Mutations in an antibody Fv designed against a galectin

The target was a galectin from Euteleosteomorpha, possibly a single domain of the protein.

Target sequence: MSSVPYNLNLARGVYDKMMMTILGYVKPNAKMFTVNFLRGNDIAFHINPRFNEAAKQVLVRNHKLGERWGAEERDLKGPFPFALGSPFEVSDRDRN

Starting Fv, numbered sequentially along each chain: VH: EVQLLESGPELVRLGASVKVSCKASGYRTLFYNIYWVKQSHGKSLEWIGYIFLLLGITSYNQKFKGKATLTVDKSSSTAFMHLNSLTSEDSAVYYCARPNAPTLRGPGMSYWGQGTSVTVSS VL: DIVMTQAAPSVPVTPGESVSISCRSSKSLSMGPNNSYLYWFLQRPGQSPQLLIYRGSYRSSGVPDRFSGSGSGTAFTLRISKVEAEDVGVYYCMQSLEQPYTFGGGTKLDVK

A model of the two together, with the target as the first chain:
């Protein structure tokens, strides 16, 4: 896999019905990682899994408009969706 | 459909080597870890390690480092486990296993091969 | 290494009754609410293991709802309500919080 961070620019191809999917692999010793779906200078969707924050695993979700972050979302309906030493799949439709 | 087909039974001599195969089929087969598990007769299960088929990334139980080597042939979607310097303690059934999806629900081993019996004889 | 202990090597049960199988870990497997790195497998005679429960309490696809997992921290339980003859086999717990992943010693369900 390419080195981190990895950026992919989608020139004029992003539409309302488009779904973008990122496939990756979580290293066995990862402490956290970040996936950002960008739109211009904004972060349209920020996903930050943390594997040991005060002895808990937390999935931080947010967005950034210009230089201003929104409110962090941390609640999960199911089990923590990432695992150390495992591949992962994230799409811009996984926001909620 | 997902299938894991392992190679057949092996009868090998002390000190020899053996290579067990695990041919995977199904959608996005390379985007999965293949886990290897040992079960000695009448005993519990031991995790050996895994290999991420797409990138060949491996992780090993320290107990099996030096004993087991995991590789992949991507063109055939086949994982291999090489066991060297065999002793009677290596006699066991060896399973390969795979999670249900590559996604975020964790590494549950939903699909298992049929097992490969390895018997080490003097 | 995290040690997984299944104190009962065998549990007798009559078909139609319920049974509970226990598993303890040497270290907490919980990383938040409903986030335990604990799995349950069934190995029927002559067969490969089958995943029943993942992440403490979630049933794997195709597993009947008479199987349920519960517990947190270091103590976990697999409950089988209305046991059927096909439920015979050895039940193993496994942790995936830390490598090496480790299994319990197994509990044989002896269906009479």
């Amino acid at each position: 896999m390419s080195s981190v961070p990895y950026n992919l620019n989608l020139a004029r191809g992003v539409y309302d019905k488009m779904m973008m999917t990122i496939l990756g692999y979580v290293k066995p010793n990862a402490k956290m990682f970040t996936v950002n779906f960008l739109r211009g200078n904004d972060i349209a969707f920020h996903i930050n899994p943390r594997f040991n924050e005060a002895a808990k695993q937390v999935l931080v979700r947010n967005h950034k408009l210009g230089e201003r972050w929104g409110a962090e979302e941390r609640d999960l309906k199911g089990p923590f969706p990432f695992a150390l030493g495992s591949p992962f799949e994230v799409s811009d439709r996984d926001r909620n | 459909e997902v299938q894991l087909l392992e190679s057949g039974p092996e009868l090998v001599r002390l000190g020899a080597s053996v290579k067990v195969s695990c041919k995977a089929s199904g959608y996005r087969t390379l985007f999965y870890n293949i886990y290897w598990v040992k079960q000695s007769h009448g005993k519990s299960l031991e995790w050996i390690g895994y290999i991420f088929l797409l990138l060949g990334i491996t992780s090993y139980n320290q107990k099996f480092k030096g004993k087991a080597t995991l590789t992949v042939d991507k063109s055939s979607s086949t994982a291999f486990m090489h066991l060297n310097s065999l002793t009677s303690e290596d006699s066991a059934v060896y399973y390969c296993a795979r999670p249900n999806a590559p996604t975020l629900r964790g590494p549950g081993m939903s699909y298992w091969g049929q097992g490969t019996s390895v018997t080490v004889s003097s | 290494d995290i040690v997984m202990t299944q104190a009962a090597p065998s549990v007798p049960v009559t078909p139609g009754e319920s049974v509970s199988i226990s598993c303890r870990s040497s270290k907490s497997l919980s990383m938040g609410p409903n986030n335990s790195y604990l799995y349950w497998f069934l190995q029927r005679p002559g067969q490969s293991p089958q995943l029943l429960i993942y992440r403490g309490s979630y049933r794997s696809s195709g597993v009947p709802d008479r199987f349920s997992g519960s517990g947190s921290g270091t103590a976990f339980t697999l409950r089988i309500s209305k046991v059927e003859a096909e439920d015979v086999g050895v039940y193993y717990c496994m942790q995936s919080l830390e490598q090496p992943y480790t299994f319990g010693g197994g509990t044989k369900l002896d269906v009479k």

Nothing here was measured, and all structures and outcomes are predictions.

In round 1, heavy-chain N33→G/L55→K/L104→Q was computed to be unfavorable. In the starting design, N33 hydrogen-bonded to the backbone of target G85, L55 grazed target M1, and L104 packed against target P81. The variant could not be placed reliably on the target. Losing the hydrogen-bonding amide and a nonpolar contact may both have mattered, but their effects were not separated.

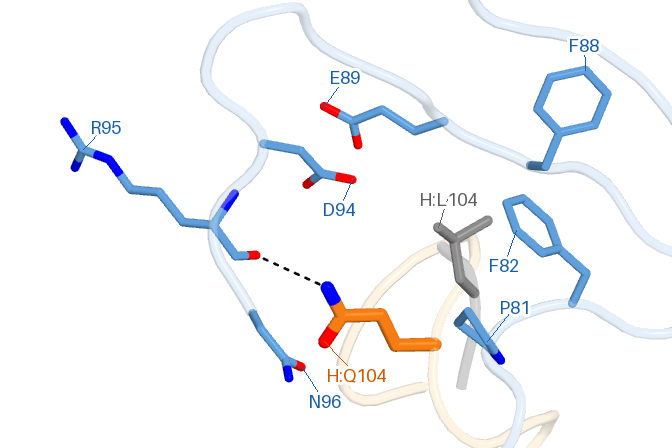
Heavy-chain L104→Q with target P81, F82, F88 and D94, showing the old side chain in gray, the new one in orange and the target in blue. Only one of the repeated predictions is pictured each time, with dashes for its possible hydrogen bonds; the text follows the consensus of the predictions, so the two can differ.

Round 2 introduced light-chain N34→Y, which was expected to give a weaker binder than the running best. N34, in CDR-L1, only brushed target P79. No dependable binding mode emerged with tyrosine. The ring may have been too bulky beside this target loop, although so slight a contact explains little.

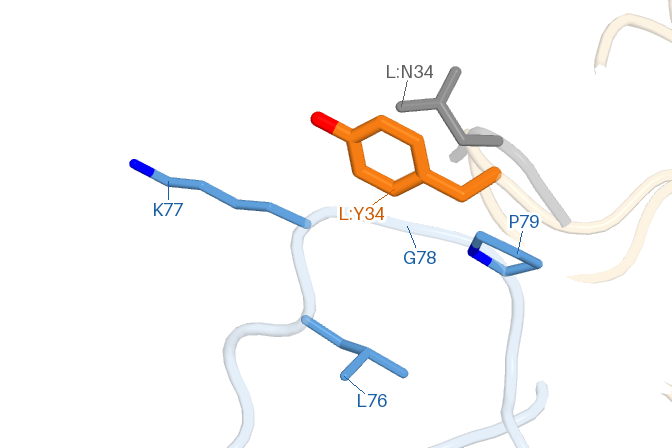
Light-chain N34→Y with target L76, K77, G78 and P79.

With light-chain N35→K in round 3, the modelled interface deteriorated. N35 had hydrogen-bonded to target Q57, and the variant's position on the target was uncertain. Lysine is longer, charged and unable to accept a hydrogen bond, so it was probably a poor substitute for the short amide.

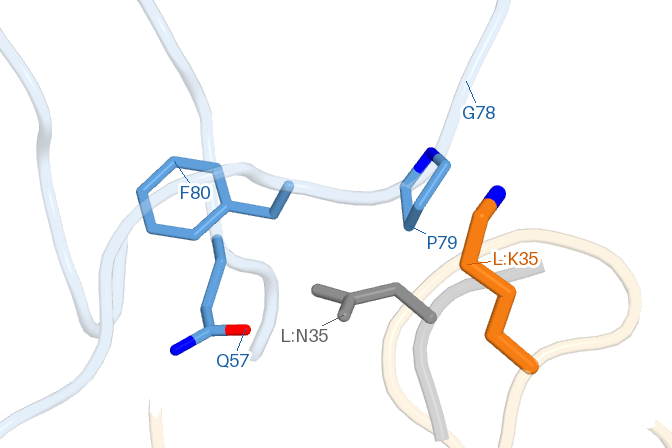
Light-chain N35→K with target Q57, G78, P79 and F80.

Round 4 combined heavy-chain L104→F with light-chain Y58→F/Y101→Q and was computed to be unfavorable. Heavy-chain L104 had rested on target P81, while light-chain Y58 lay against target P79 and light-chain Y101 skimmed target L84. The variant yielded no trustworthy complex, and the loss could not be assigned to any one mutation.

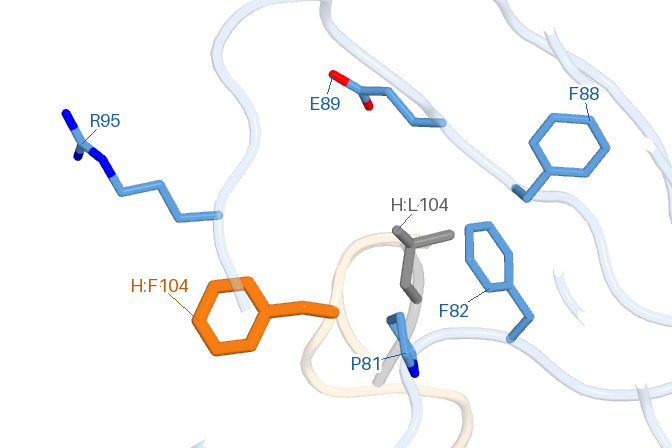
Heavy-chain L104→F with target P81, F82, F88 and E89.

Heavy-chain P107→V and light-chain S36→A, paired in round 5, made an expected weaker binder. Neither original residue touched the target consistently, yet the variant lacked a well-defined binding mode. The contacts did not explain this, though a change in loop conformation was possible.

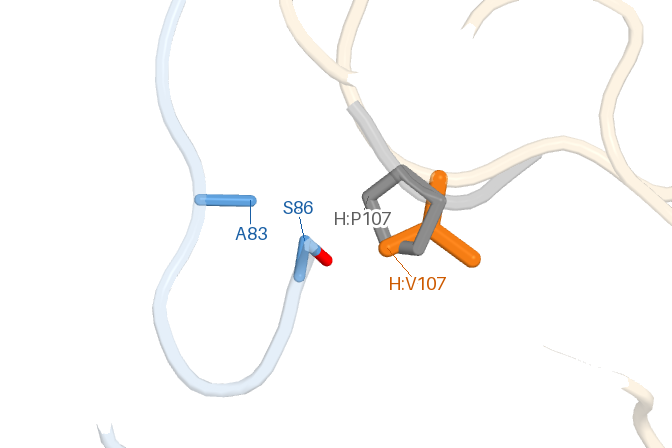
Heavy-chain P107→V with target A83 and S86.

In round 6, heavy-chain F52→L caused the modelled interface to deteriorate. The F52 ring in CDR-H2 had packed against target Y25 and P87, and with leucine the Fv could not be positioned confidently. Both residues are hydrophobic, which suggested that this surface needed the breadth of a flat aromatic ring.

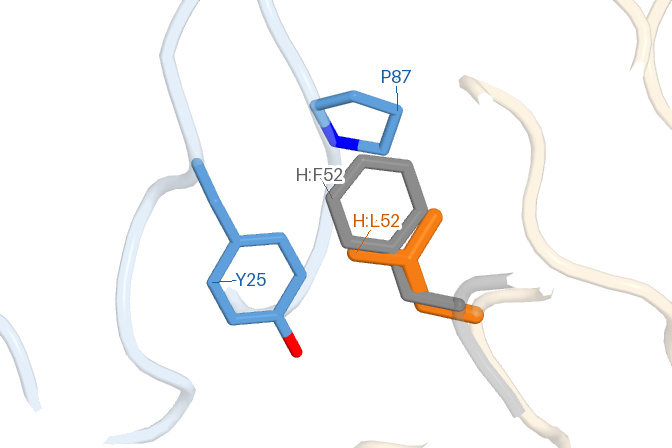
Heavy-chain F52→L with target Y25 and P87.

Round 7 tested heavy-chain P102→A/P107→V, a pair computed to be roughly neutral. Alanine gave up the packing of P102 against target P87, and position 107 remained without a stable contact. Heavy-chain R105 newly packed on target P81, perhaps offsetting the loss. The starting design remained the running best.

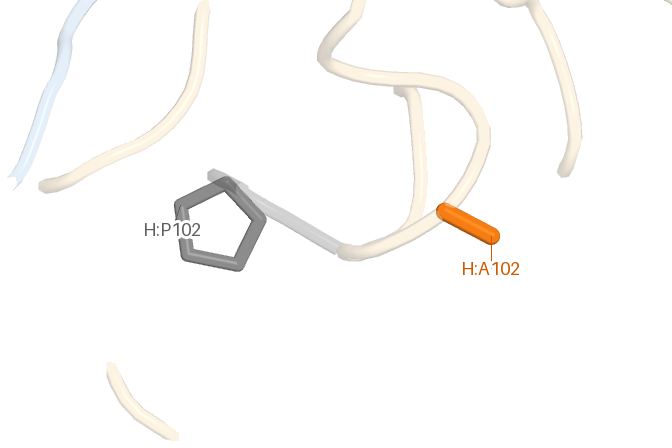
Heavy-chain P102→A, with the old binder laid onto the new pose and no target residue near enough to draw.

Light-chain G32→L, in round 8, was expected to be a weaker binder. G32 made only glancing contact with target K56, and the leucine variant had no reliable placement. Leucine may have crowded the site or altered the loop beside light-chain M31, which lay against target N52 and A55 to Q57.

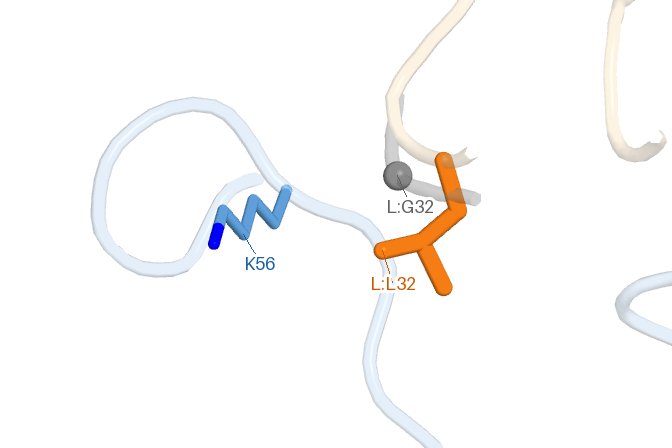
Light-chain G32→L with target K56.

In round 9, heavy-chain F31→N/P102→A/S110→L was computed to be favorable and became the running best. F31 had packed against target L23, P87 and F88, whereas asparagine retained only L23. A102 lost the proline's contact with target P87, and position 110 had no lasting contact before or after. Elsewhere in the heavy chain, N33 gained packing on target P87 and R105 on target P81, while R28 lost its salt bridge to target E89 and L104 left target P81. These shifts did not readily explain the gain, and no mutation could be credited individually.

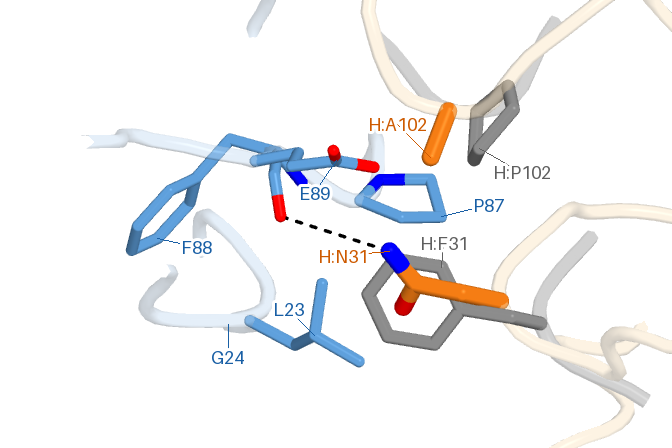
Heavy-chain F31→N/P102→A with target L23, P87, F88 and E89.

When round 10 added heavy-chain P107→V and light-chain S36→A/S60→A to that design, the modelled interface deteriorated sharply. None of the replaced residues had a persistent target contact, and the variant's binding mode was unresolved, so contacts offered no explanation. Light-chain S36→A had also featured in round 5, which cast suspicion on it without isolating its effect.

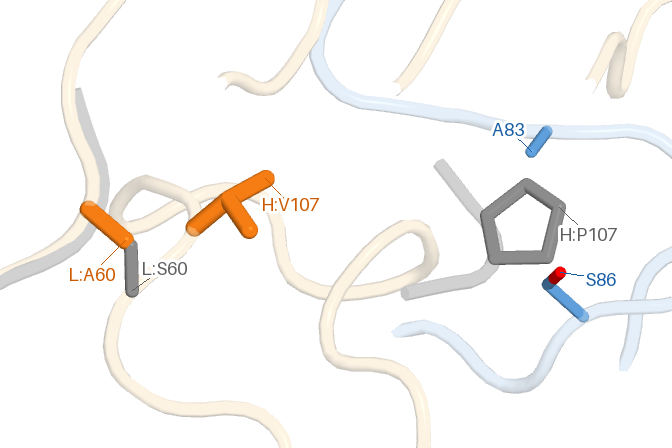
Heavy-chain P107→V and light-chain S60→A with target A83 and S86, the variant laid onto the earlier design's pose.

Round 11 introduced heavy-chain L54→Y/A101→P/P107→V, giving an expected stronger binder that was carried forward. A101 had made no stable contact, but P101 packed along target P87, F88 and E89. Neighboring heavy-chain A102 now packed on target F82 and F88 and formed a backbone-to-backbone hydrogen bond with target P87. Heavy-chain N33 lost its packing on target P87, as did heavy-chain Y50 on target Y25 and G85. Positions 54 and 107 still had no consistent contact. Proline may have held CDR-H3 in a shape suited to the target strand, although it was not tested alone.

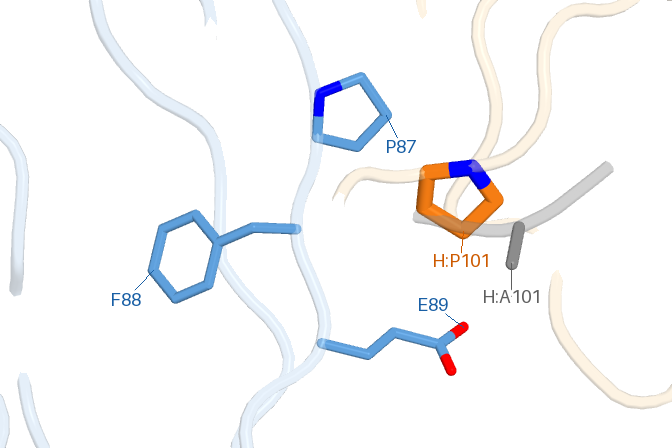
Heavy-chain A101→P with target P87, F88 and E89, the old binder laid onto the new pose.

With heavy-chain P99→Q in round 12, the modelled interface improved, and the mutation was kept. P99 had not engaged the target steadily, whereas glutamine hydrogen-bonded to target S86. Further along CDR-H3, A102 exchanged target F88 for P81, and L104 gained packing against target I47 and L59. The benefit plausibly came both from the amide reaching the serine and from a freer backbone that let the leucine settle among hydrophobic residues.

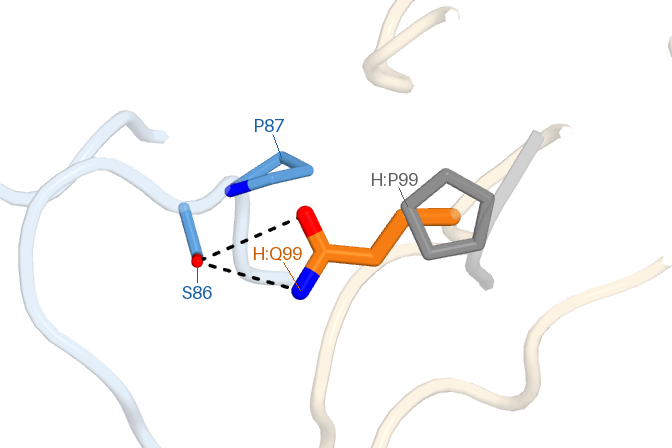
Heavy-chain P99→Q with target S86 and P87.

Round 13 paired heavy-chain M109→K with light-chain P33→D, was computed to be favorable, and supplied the new running best. Neither position contacted the target consistently before or after, leaving the gain unexplained by contacts. Light-chain D33 lay near target K56, so charge attraction was conceivable, but no salt bridge was established.

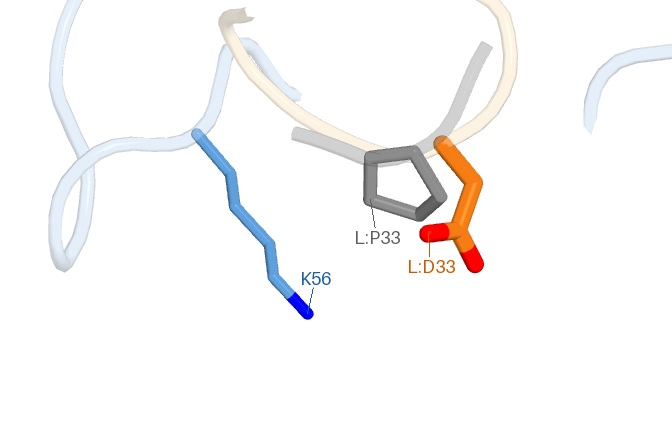
Light-chain P33→D with target K56.

Light-chain Y58→K, in round 14, produced an expected weaker binder. The CDR-L2 tyrosine had covered target G78 and P79, while lysine kept only P79. A flexible charged chain probably matched this glycine-proline surface less well than a flat ring.

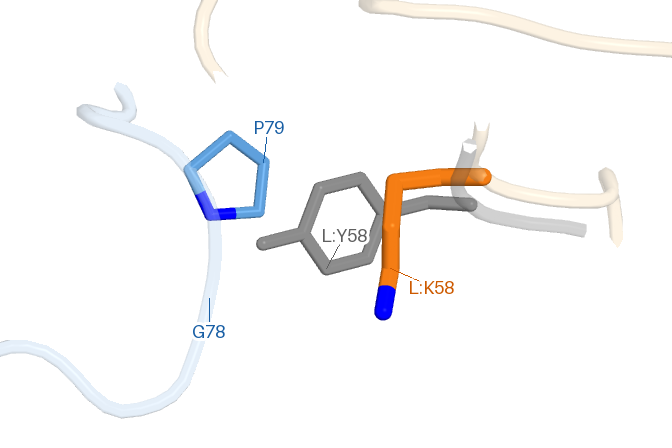
Light-chain Y58→K with target G78 and P79.

In round 15, heavy-chain A102→Y/L104→S with light-chain G32→Y was computed to be strongly unfavorable. Heavy-chain Y102 preserved the backbone hydrogen bonds to target P87 and E89 and extended its packing to target A83 and S86. Light-chain Y32 replaced faint contacts at target A55 and K56 with packing on target Q57, V58 and L76 and hydrogen bonds to the backbone of Q57 and V58.

Heavy-chain S104, however, kept only target D94, to which it hydrogen-bonded, and abandoned the leucine's packing on target F45, I47, L59 and F82. Heavy-chain N31 also lost a hydrogen bond to target E89, heavy-chain V107 left target P81, and light-chain M31 left target N52. Vacating the hydrophobic site was a likely cause, though either tyrosine could have contributed.

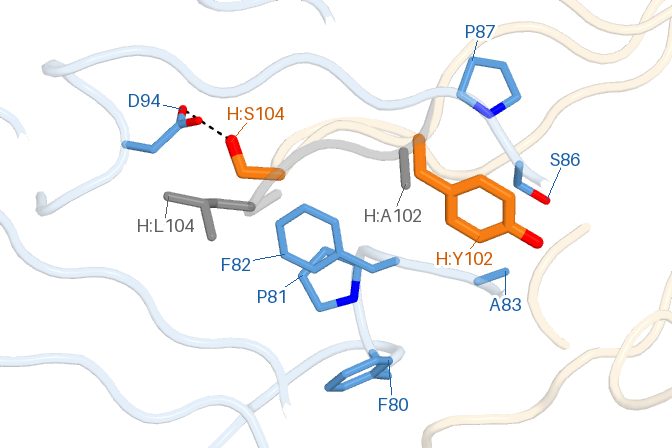
Heavy-chain A102→Y/L104→S with target P81, F82, A83, S86, P87 and D94.

Round 16 combined heavy-chain Q99→Y/P101→W with light-chain Y58→R, and the modelled interface deteriorated severely. The mutations replaced the glutamine bonded to target S86, the proline lying along target P87 to E89, and the tyrosine covering target G78 and P79. No credible complex was obtained. The large rings may have crowded the target strand, but the individual effects were unresolved.

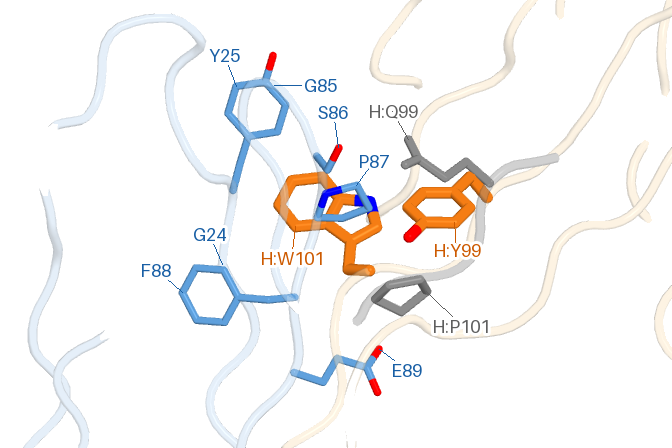
Heavy-chain Q99→Y/P101→W with target S86, P87, F88 and E89, the variant laid onto the earlier design's pose.

The best design overall came from round 13. It carried heavy-chain F31→N/L54→Y/P99→Q/A101→P/P102→A/P107→V/M109→K/S110→L and light-chain P33→D. Its interface was modelled with confidence, and it was expected to be a much stronger binder than the starting Fv.

Final sequence: VH: EVQLLESGPELVRLGASVKVSCKASGYRTLNYNIYWVKQSHGKSLEWIGYIFLYLGITSYNQKFKGKATLTVDKSSSTAFMHLNSLTSEDSAVYYCARQNPATLRGVGKLYWGQGTSVTVSS VL: DIVMTQAAPSVPVTPGESVSISCRSSKSLSMGDNNSYLYWFLQRPGQSPQLLIYRGSYRSSGVPDRFSGSGSGTAFTLRISKVEAEDVGVYYCMQSLEQPYTFGGGTKLDVK

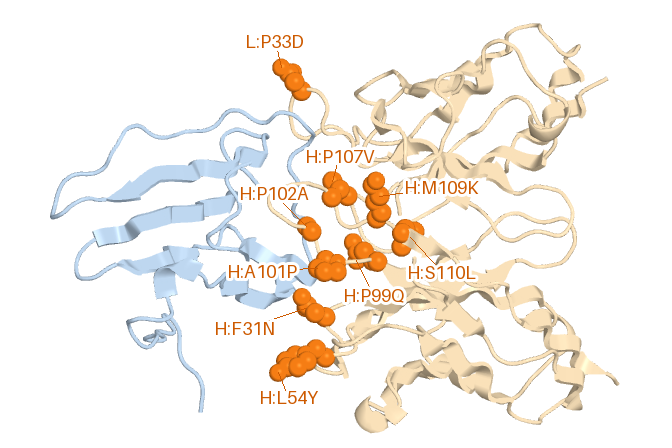
The final complex, with the target in pale blue, the binder in pale orange and side chains that differ from the start as orange spheres.

Overall, the predictions favored a heavy chain fitted closely to the target strand from G85 to E89. This used hydrogen bonds from N31, N33, Y50 and Q99, compact P101 and A102 lying along the strand, and aromatic F52 over target Y25 and P87. Heavy-chain L104 supplied a hydrophobic side chain for target F45, I47, L59 and F82, while heavy-chain R105 formed a salt bridge with target D94. On the light chain, the predictions favored retaining M31, N35 and Y37 around target Q57, R55 against the backbone of target F80 and F82, and the Y58 ring over target G78 and P79.

Single mutations argued against leucine at heavy-chain 52, lysine at light-chain 35 or 58, and bulky replacements for light-chain G32 or N34. Combined mutations argued more tentatively against polar residues at heavy-chain 104, large aromatics at heavy-chain 99, 101 and 102, and alanine at light-chain 36.